The target is a bacterial DUF2489 domain-containing protein.

Target sequence: MSDDAIKLATKLLESDEDYLDNVIGLWRIGNNKYEQCWDTEFHVFGVIESDTDHLPLKHVRANCSPEFLAKVDKELAETIEFYRAEVISACNTILNQLKNV

Starting nanobody, numbered sequentially along the chain: EVQLVESGGGLVQPGRSLTLSCAASGFDVWYYRMTWYRQAPGKQRELVAFIQRYRTQYADSVKGRFTISRDNAKNSIYLQMNSLRPEDTALYYCAAGHILSLFNPNGPPYWGQGTQVTVSS

Computed backbone of the complex, before any changes:
């Protein structure tokens, strides 16, 4: 239950590897916990999901051309930077809620 | 002093095209979800399209016919409306909400005055 949220939040704090997959995982956890993630500690993950639902997740990337991946990875890198402070804040909030209590 | 000013509405025949414009001031459109809404007489206001950074989305009823776009240098968004139908007749509004404050049960906090589009023979 909480272990998946801890794992995903930790991954986002440690690296940008599998960024969208980790964000989407936290978005789904927030929706399950609150029926919707808005105005909760999961809020930013819903914002990112809405901003990026046209970008390929890990399991889709194998079916994408190198030219398409180069374009979407540039867009992804800009998106990561745009939301970085908010993602760090949200991940720390989630970890503090779950690890300590 | 946020302002949104729509223009480009008018009376057109079915099958023709119009381009709506929304000029924003008081904020940078890049950081906002910019949305076109419309409201026909006697109907609820409905989302037509939004643009948010690299993401666009359209109501099913307008997909393939309407295109939303943004010009960051002019701090403006546009709605290109092709193949217009009588059911597109409505007052069209530009609306804006900050990307980090997307969820609002009353809709976005900033609205223009609207521009009328009438599609009629």
């Amino acid at each position: 239950m909480s272990d998946d949220a801890i794992k995903l939040a930790t991954k986002l704090l440690e690296s940008d590897e599998d960024y969208l997959d980790n964000v989407i995982g936290l978005w789904r956890i927030g929706n399950n916990k609150y029926e919707q993630c808005w105005d909760t500690e999961f809020h930013v993950f819903g914002v990112i999901e809405s901003d990026t639902d046209h970008l390929p997740l890990k399991h889709v990337r194998a079916n994408c051309s190198p030219e398409f991946l180069a374009k979407v990875d540039k867009e992804l890198a800009e998106t990561i930077e745009f939301y970085r402070a908010e993602v760090i804040s949200a991940c720390n909030t989630i970890l503090n809620q779950l690890k300590n209590v | 002093e946020v302002q949104l000013v729509e223009s480009g509405g008018g009376l057109v025949q079915p099958g023709r095209s119009l381009t709506l414009s929304c000029a924003a001031s008081g904020f940078d459109v890049w950081y906002y979800r910019m949305t076109w809404y419309r409201q026909a007489p006697g109907k609820q206001r409905e989302l037509v399209a939004f643009i948010q950074r690299y993401r666009t989305q359209y109501a099913d009823s307008v997909k393939g016919r309407f295109t939303i776009s943004r010009d960051n240098a002019k701090n403006s968004i546009y709605l290109q409306m092709n193949s217009l139908r009588p059911e597109d007749t409505a007052l069209y509004y530009c609306a804006a909400g900050h990307i980090l404050s997307l969820f609002n049960p009353n809709g976005p906090p900033y609205w223009g005055q609207g521009t009328q589009v009438t599609v009629s023979s």

All structures and outcomes here are computed rather than measured, with each mutation's effect inferred from a modelled interface.

The first step combines Y31F, F50N and R53K, and predicted binding worsens. Originally, binder Y31 rests against target F82, while binder R53 forms a salt bridge with target D51 and a hydrogen bond to T79. Lysine keeps the charge but lacks arginine's broad, flat hydrogen-bonding group. That may matter, but the variant cannot be placed reliably, so the cause stays open.

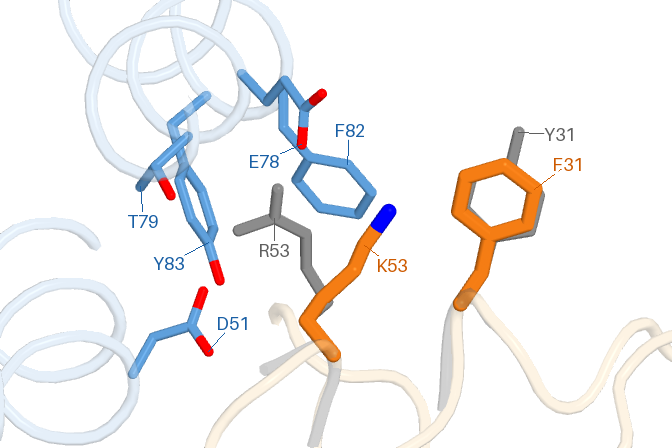
R53K and Y31F overlaid on the earlier pose near target D51, T79 and F82, with old side chains gray, new ones orange and target residues blue. In every panel, a dashed line is a polar contact in that particular model; the description keeps to bonds found in a majority of the models.

As a result of Q52N, R53W and Y54A, the starting design loses predicted affinity. Tryptophan cannot replace the charge that binder R53 offers target D51, and alanine removes the ring that binder Y54 lays against target E75 and E78. Either loss could hurt, although no dependable bound structure emerges to tell them apart.

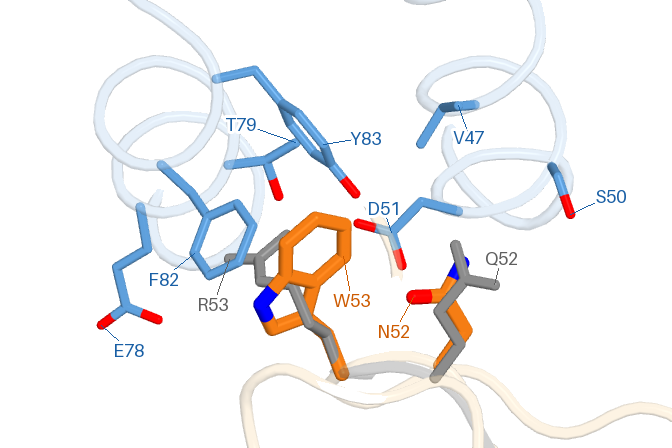
R53W and Q52N overlaid on the earlier pose, beside target S50, D51, T79 and F82.

Carrying R33Q, R53F and Y54F, the binder is expected to hold the target more weakly than the starting design does. The original side chains hydrogen-bond to target S50, T79 and E78, respectively. Phenylalanine side chains cannot make such bonds, and the arginine charges vanish beside an acidic surface. Where this variant would sit is uncertain.

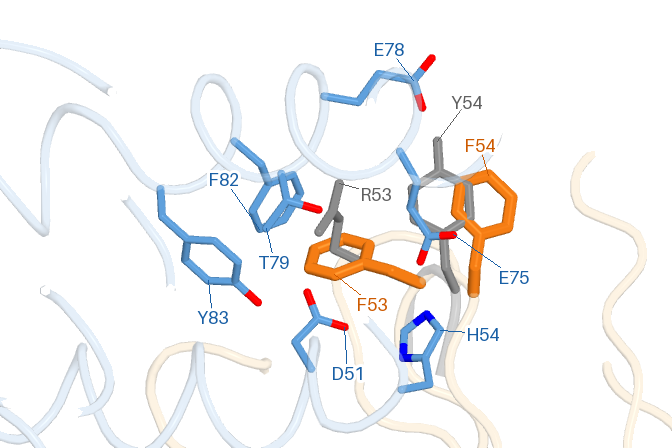
R53F and Y54F overlaid on the earlier pose, near target D51, E75, E78 and F82.

For Q52S with Y54N, the predicted binding outlook is negative. Binder Q52 only grazes the target, so the more obvious loss is the Y54 ring along target E75 and E78. Asparagine may be too small to cover that surface, but the modelled placement is too unsure to confirm it.

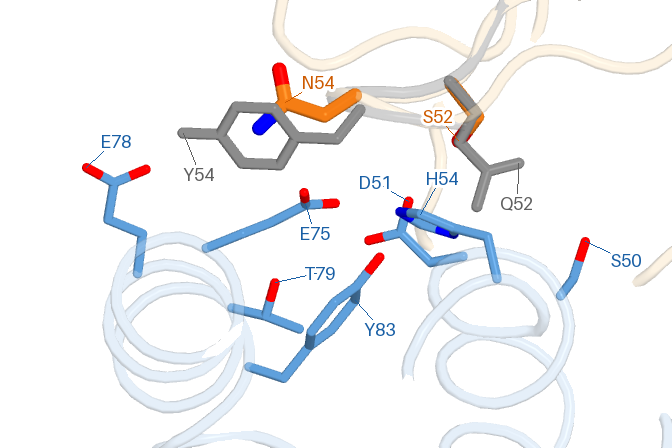
Y54N and Q52S overlaid on the earlier pose, with target D51, E75 and E78.

Y54P, R55K and T56I add up to a predicted setback. Binder R55 pairs with target D53, while binder T56 has no lasting contact. Proline removes the aromatic ring at 54 and restricts the backbone, which could distort the CDR2 loop. No convincing complex is found, and the starting design remains the best so far.

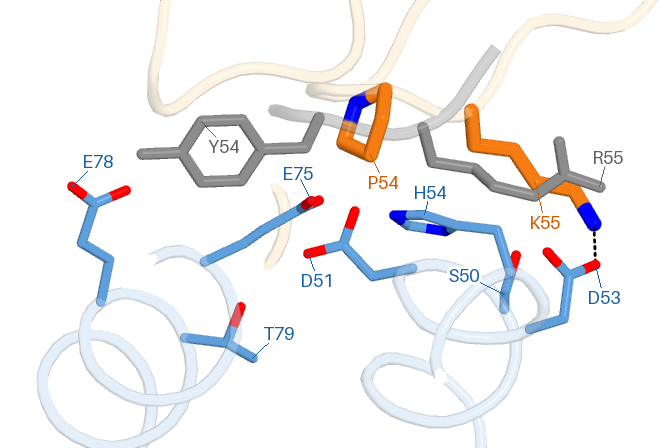
R55K and Y54P near target D51, D53, E75 and E78.

Next come Q52T, R55K and L102Y, and computed binding worsens. Binder L102 originally leans on target V47, a natural match between aliphatic side chains that a bulkier tyrosine might upset. With CDR2 also changing and the bound arrangement unresolved, no single mutation can take the blame.

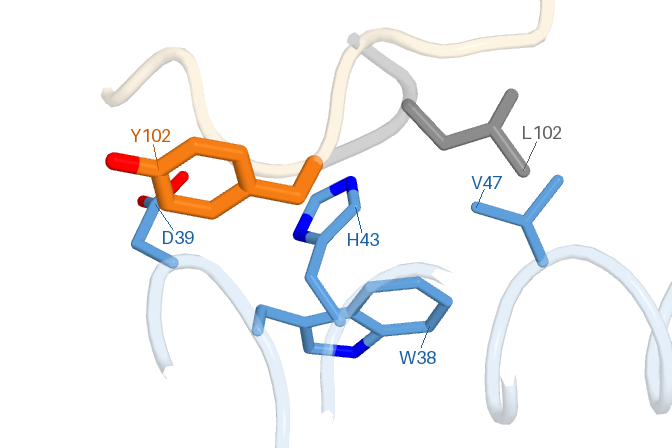
L102Y overlaid on the earlier pose, among target W38, D39, H43 and V47.

With W30Y, Y54F and N104R, the binder gains predicted affinity. Its Y30 settles against target F82, which tryptophan only brushed. Binder F54 gives up the hydrogen bond to target E78 but still lies along E75 and E78, suggesting that the ring matters more than the hydroxyl. Binder R104 reaches target W38, where asparagine had no regular partner, and binder P105 takes over from F103 against that same tryptophan. Better packing may explain the gain, and all three mutations carry forward.

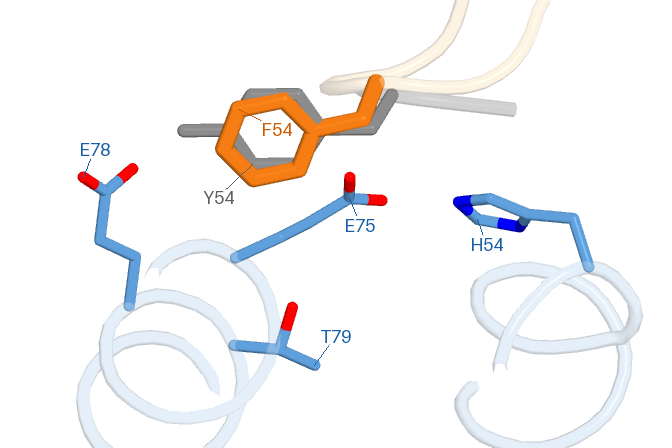
Y54F beside target H54, E75, E78 and T79.

Once it carries R55K, G97V and P105K, the binder makes a far stronger modelled interaction than the best design so far. Its K55 does what R55 was doing, pairing with target D53 and hydrogen-bonding to the backbone of S50. Binder V97, like the glycine before it, makes no consistent contact.

The visible change is in CDR3, where K105 trades proline's packing against target W38 for a backbone hydrogen bond to D39. Binder F103 moves from target V47 back to W38, and binder R104 meets target H43, which loses its bond to the backbone of binder L100. Removing proline frees a backbone NH and may let the loop seat better, though its share of the gain is not isolated. All three mutations are kept.

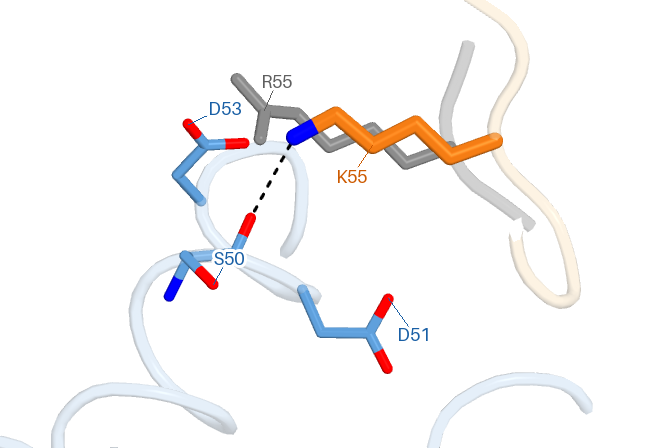
R55K with target S50, D51 and D53.

The verdict on I99L with F103L is a large predicted setback. Binder I99 touches both F82 and Y83 on the target, whereas leucine keeps only F82. Binder L103 still meets target W38, but without an aromatic face, and binder R53 gains packing against target D51. Both substitutions preserve hydrophobicity, so shape seems to matter at one or both sites.

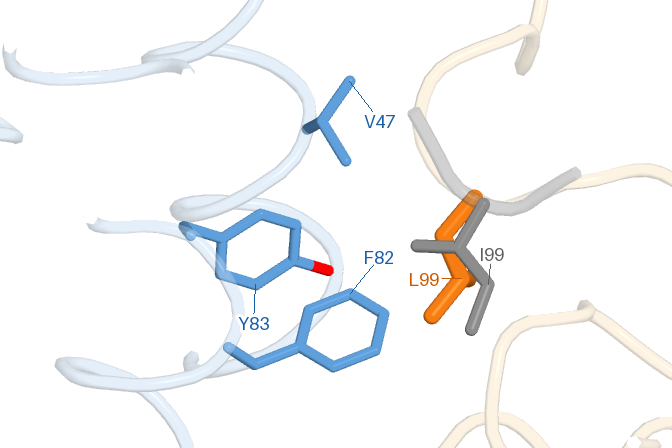
I99L near target V47, F82 and Y83.

The next step brings Y31N and R104A, and predicted binding holds about level. Binder N31 only skims target F82, where tyrosine packed. Binder A104 gives up the salt bridge to target D39 and the packing against H43 that arginine makes by this stage. The contacts do not explain why this costs so little, but neither original side chain appears essential. The mutations are not kept.

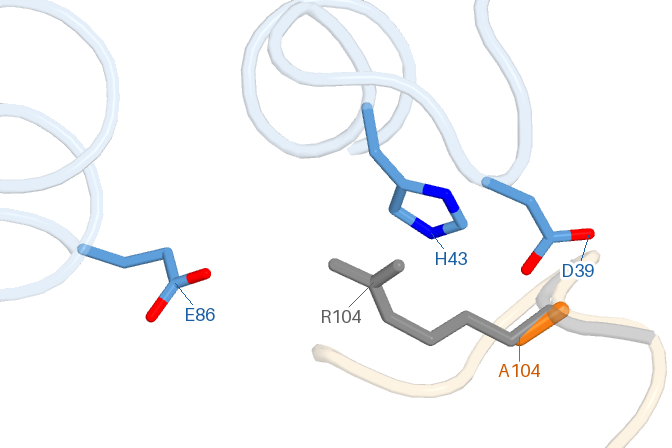
R104A beside target D39, H43 and E86.

As a result of Y30V and R53W, a great deal of predicted affinity is lost. Binder V30 scarcely reaches target F82. Binder W53 spreads across target D51, E78, T79 and F82 and still hydrogen-bonds to T79, but it cannot form the salt bridge with D51. Broader packing apparently fails to make up for the missing charge, the missing ring at 30, or both.

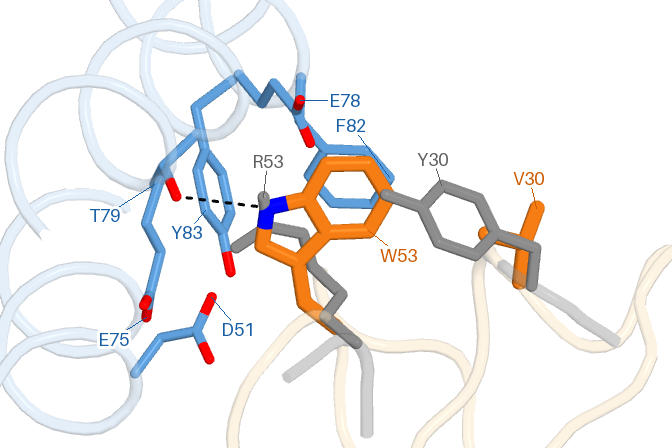
R53W and Y30V among target D51, E78, T79 and F82.

Bearing Y31I, L102M and R104L, the binder is predicted to attach more weakly than the best design so far. Its I31 retains contact with target F82, while its L104 lies against target D39 and H43 without a salt bridge. The backbone bonds from binder 102 to target H43 and from binder K105 to target D39 disappear, although binder L100 regains its own to H43. A shifted CDR3 is a plausible cause.

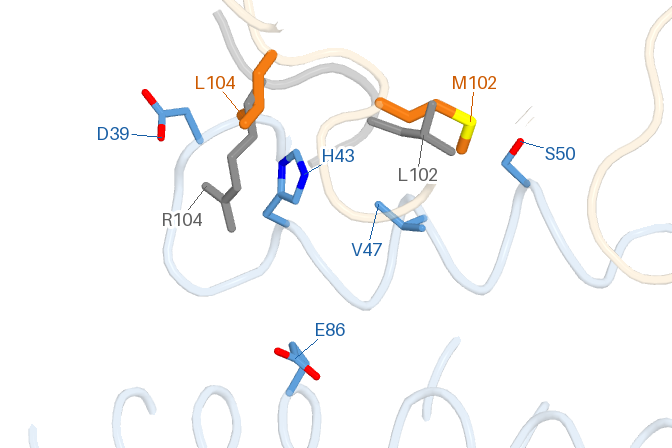
R104L and L102M near target D39, H43, V47 and S50.

The computed outlook for F103A with R104N is strongly negative. Binder A103 still touches target W38, with much less surface to offer, and binder N104 loses hold of target D39 and H43. Again the binder's backbone bonds at L102 and K105 vanish as the one at L100 returns. Since an earlier variant tolerates losing R104, the missing ring or an altered loop shape seems a likelier cause than the lost charge.

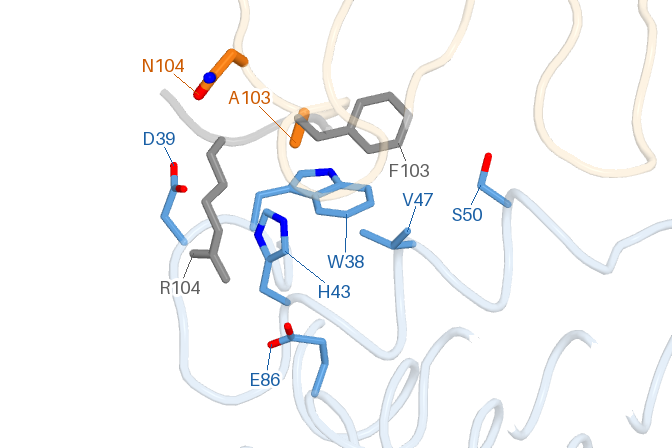
F103A and R104N with target W38, D39 and H43.

Taken together, Q52Y, K55Q and L100K are a major predicted setback. In the best design so far, binder Q52 hydrogen-bonds to target D51, binder K55 pairs with target D53, and binder L100 nestles against target Y83 and E86. The mutations add bulk at the first site, remove charge at the second and add charge at the third. Any could be costly, and there is no trustworthy bound structure to distinguish them.

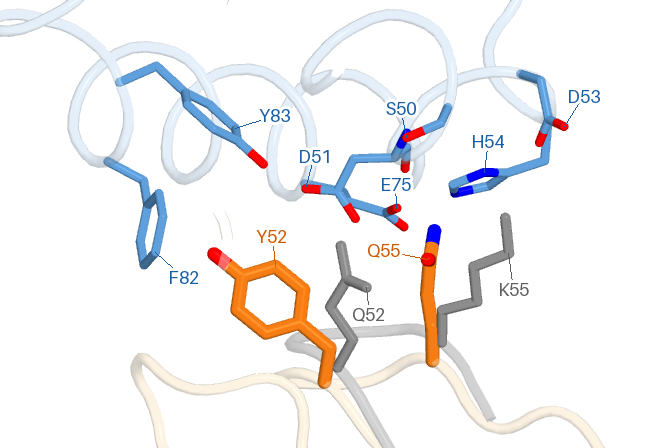
K55Q and Q52Y overlaid on the earlier pose, near target S50, D51 and D53.

With Y30S, Y31G and F103G, modelled binding worsens. The small replacements barely reach the target aromatics that the rings covered: F82 for binder positions 30 and 31, and W38 for 103. Target H43 picks up hydrogen bonds from binder R104 and the L100 backbone, but these apparently do not repay the lost packing.

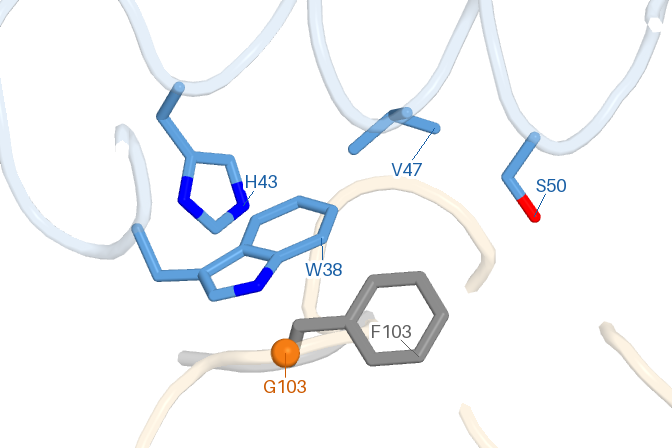
F103G beside target W38, H43, V47 and S50.

Through F103Y and G107A, the binder gains predicted affinity. Its Y103 keeps a ring against target W38 and adds a hydrogen bond to S50, as tyrosine's hydroxyl allows. Binder A107, like glycine, has no steady partner on the target, though it could stiffen the loop. The new bond is an appealing explanation, but the mutations arrive together, and both are kept.

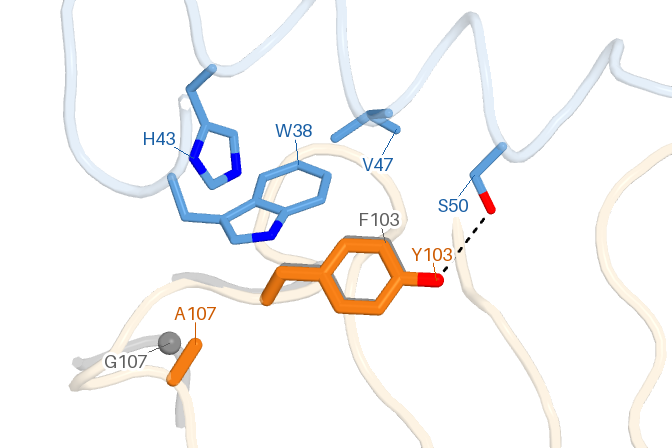
F103Y and G107A with target W38, H43, V47 and S50.

This gives the best design overall, carrying W30Y, Y54F, R55K, G97V, F103Y, N104R, P105K and G107A. It is predicted to bind far better than the start, with moderate confidence in the modelled interface.

Final sequence: EVQLVESGGGLVQPGRSLTLSCAASGFDVYYYRMTWYRQAPGKQRELVAFIQRFKTQYADSVKGRFTISRDNAKNSIYLQMNSLRPEDTALYYCAAVHILSLYRKNAPPYWGQGTQVTVSS

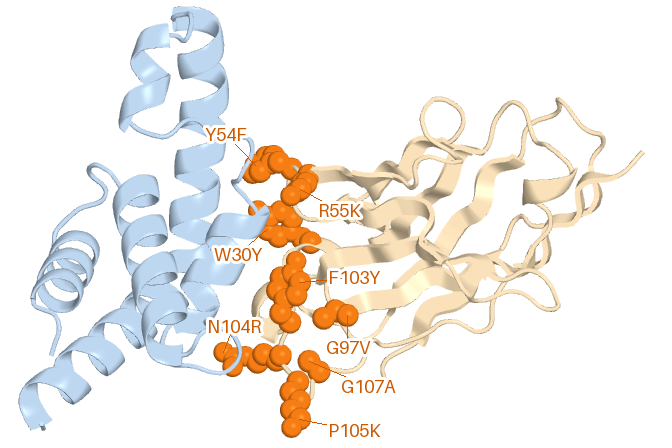
The whole final complex, with the target pale blue, the binder pale orange and side chains that differ from the start as orange spheres.

For this target, the predictions favor positive charge facing the acidic patch: binder R53 at target D51, and lysine or arginine at binder 55 beside target D53. Binder Q52 adds a hydrogen bond to D51, while a ring at binder 54 covers target E75 and E78 with no apparent need for a hydroxyl.

They also favor well-fitted packing around the target's aromatics, with binder Y30 on F82, binder I99 across F82 and Y83, and binder L100 against Y83. At binder 103, tyrosine suits both target W38 and S50, within a loop whose backbone bonds to target H43 and D39. Binder positions 31 and 104 look more forgiving.

The changes to avoid are those that neutralize CDR2, strip the rings from binder 30, 54 or 103, or alter the hydrophobic side chains at binder 99, 100 and 102. Because every step changes several residues, these are predicted preferences drawn from combinations, and each position's own contribution remains uncertain.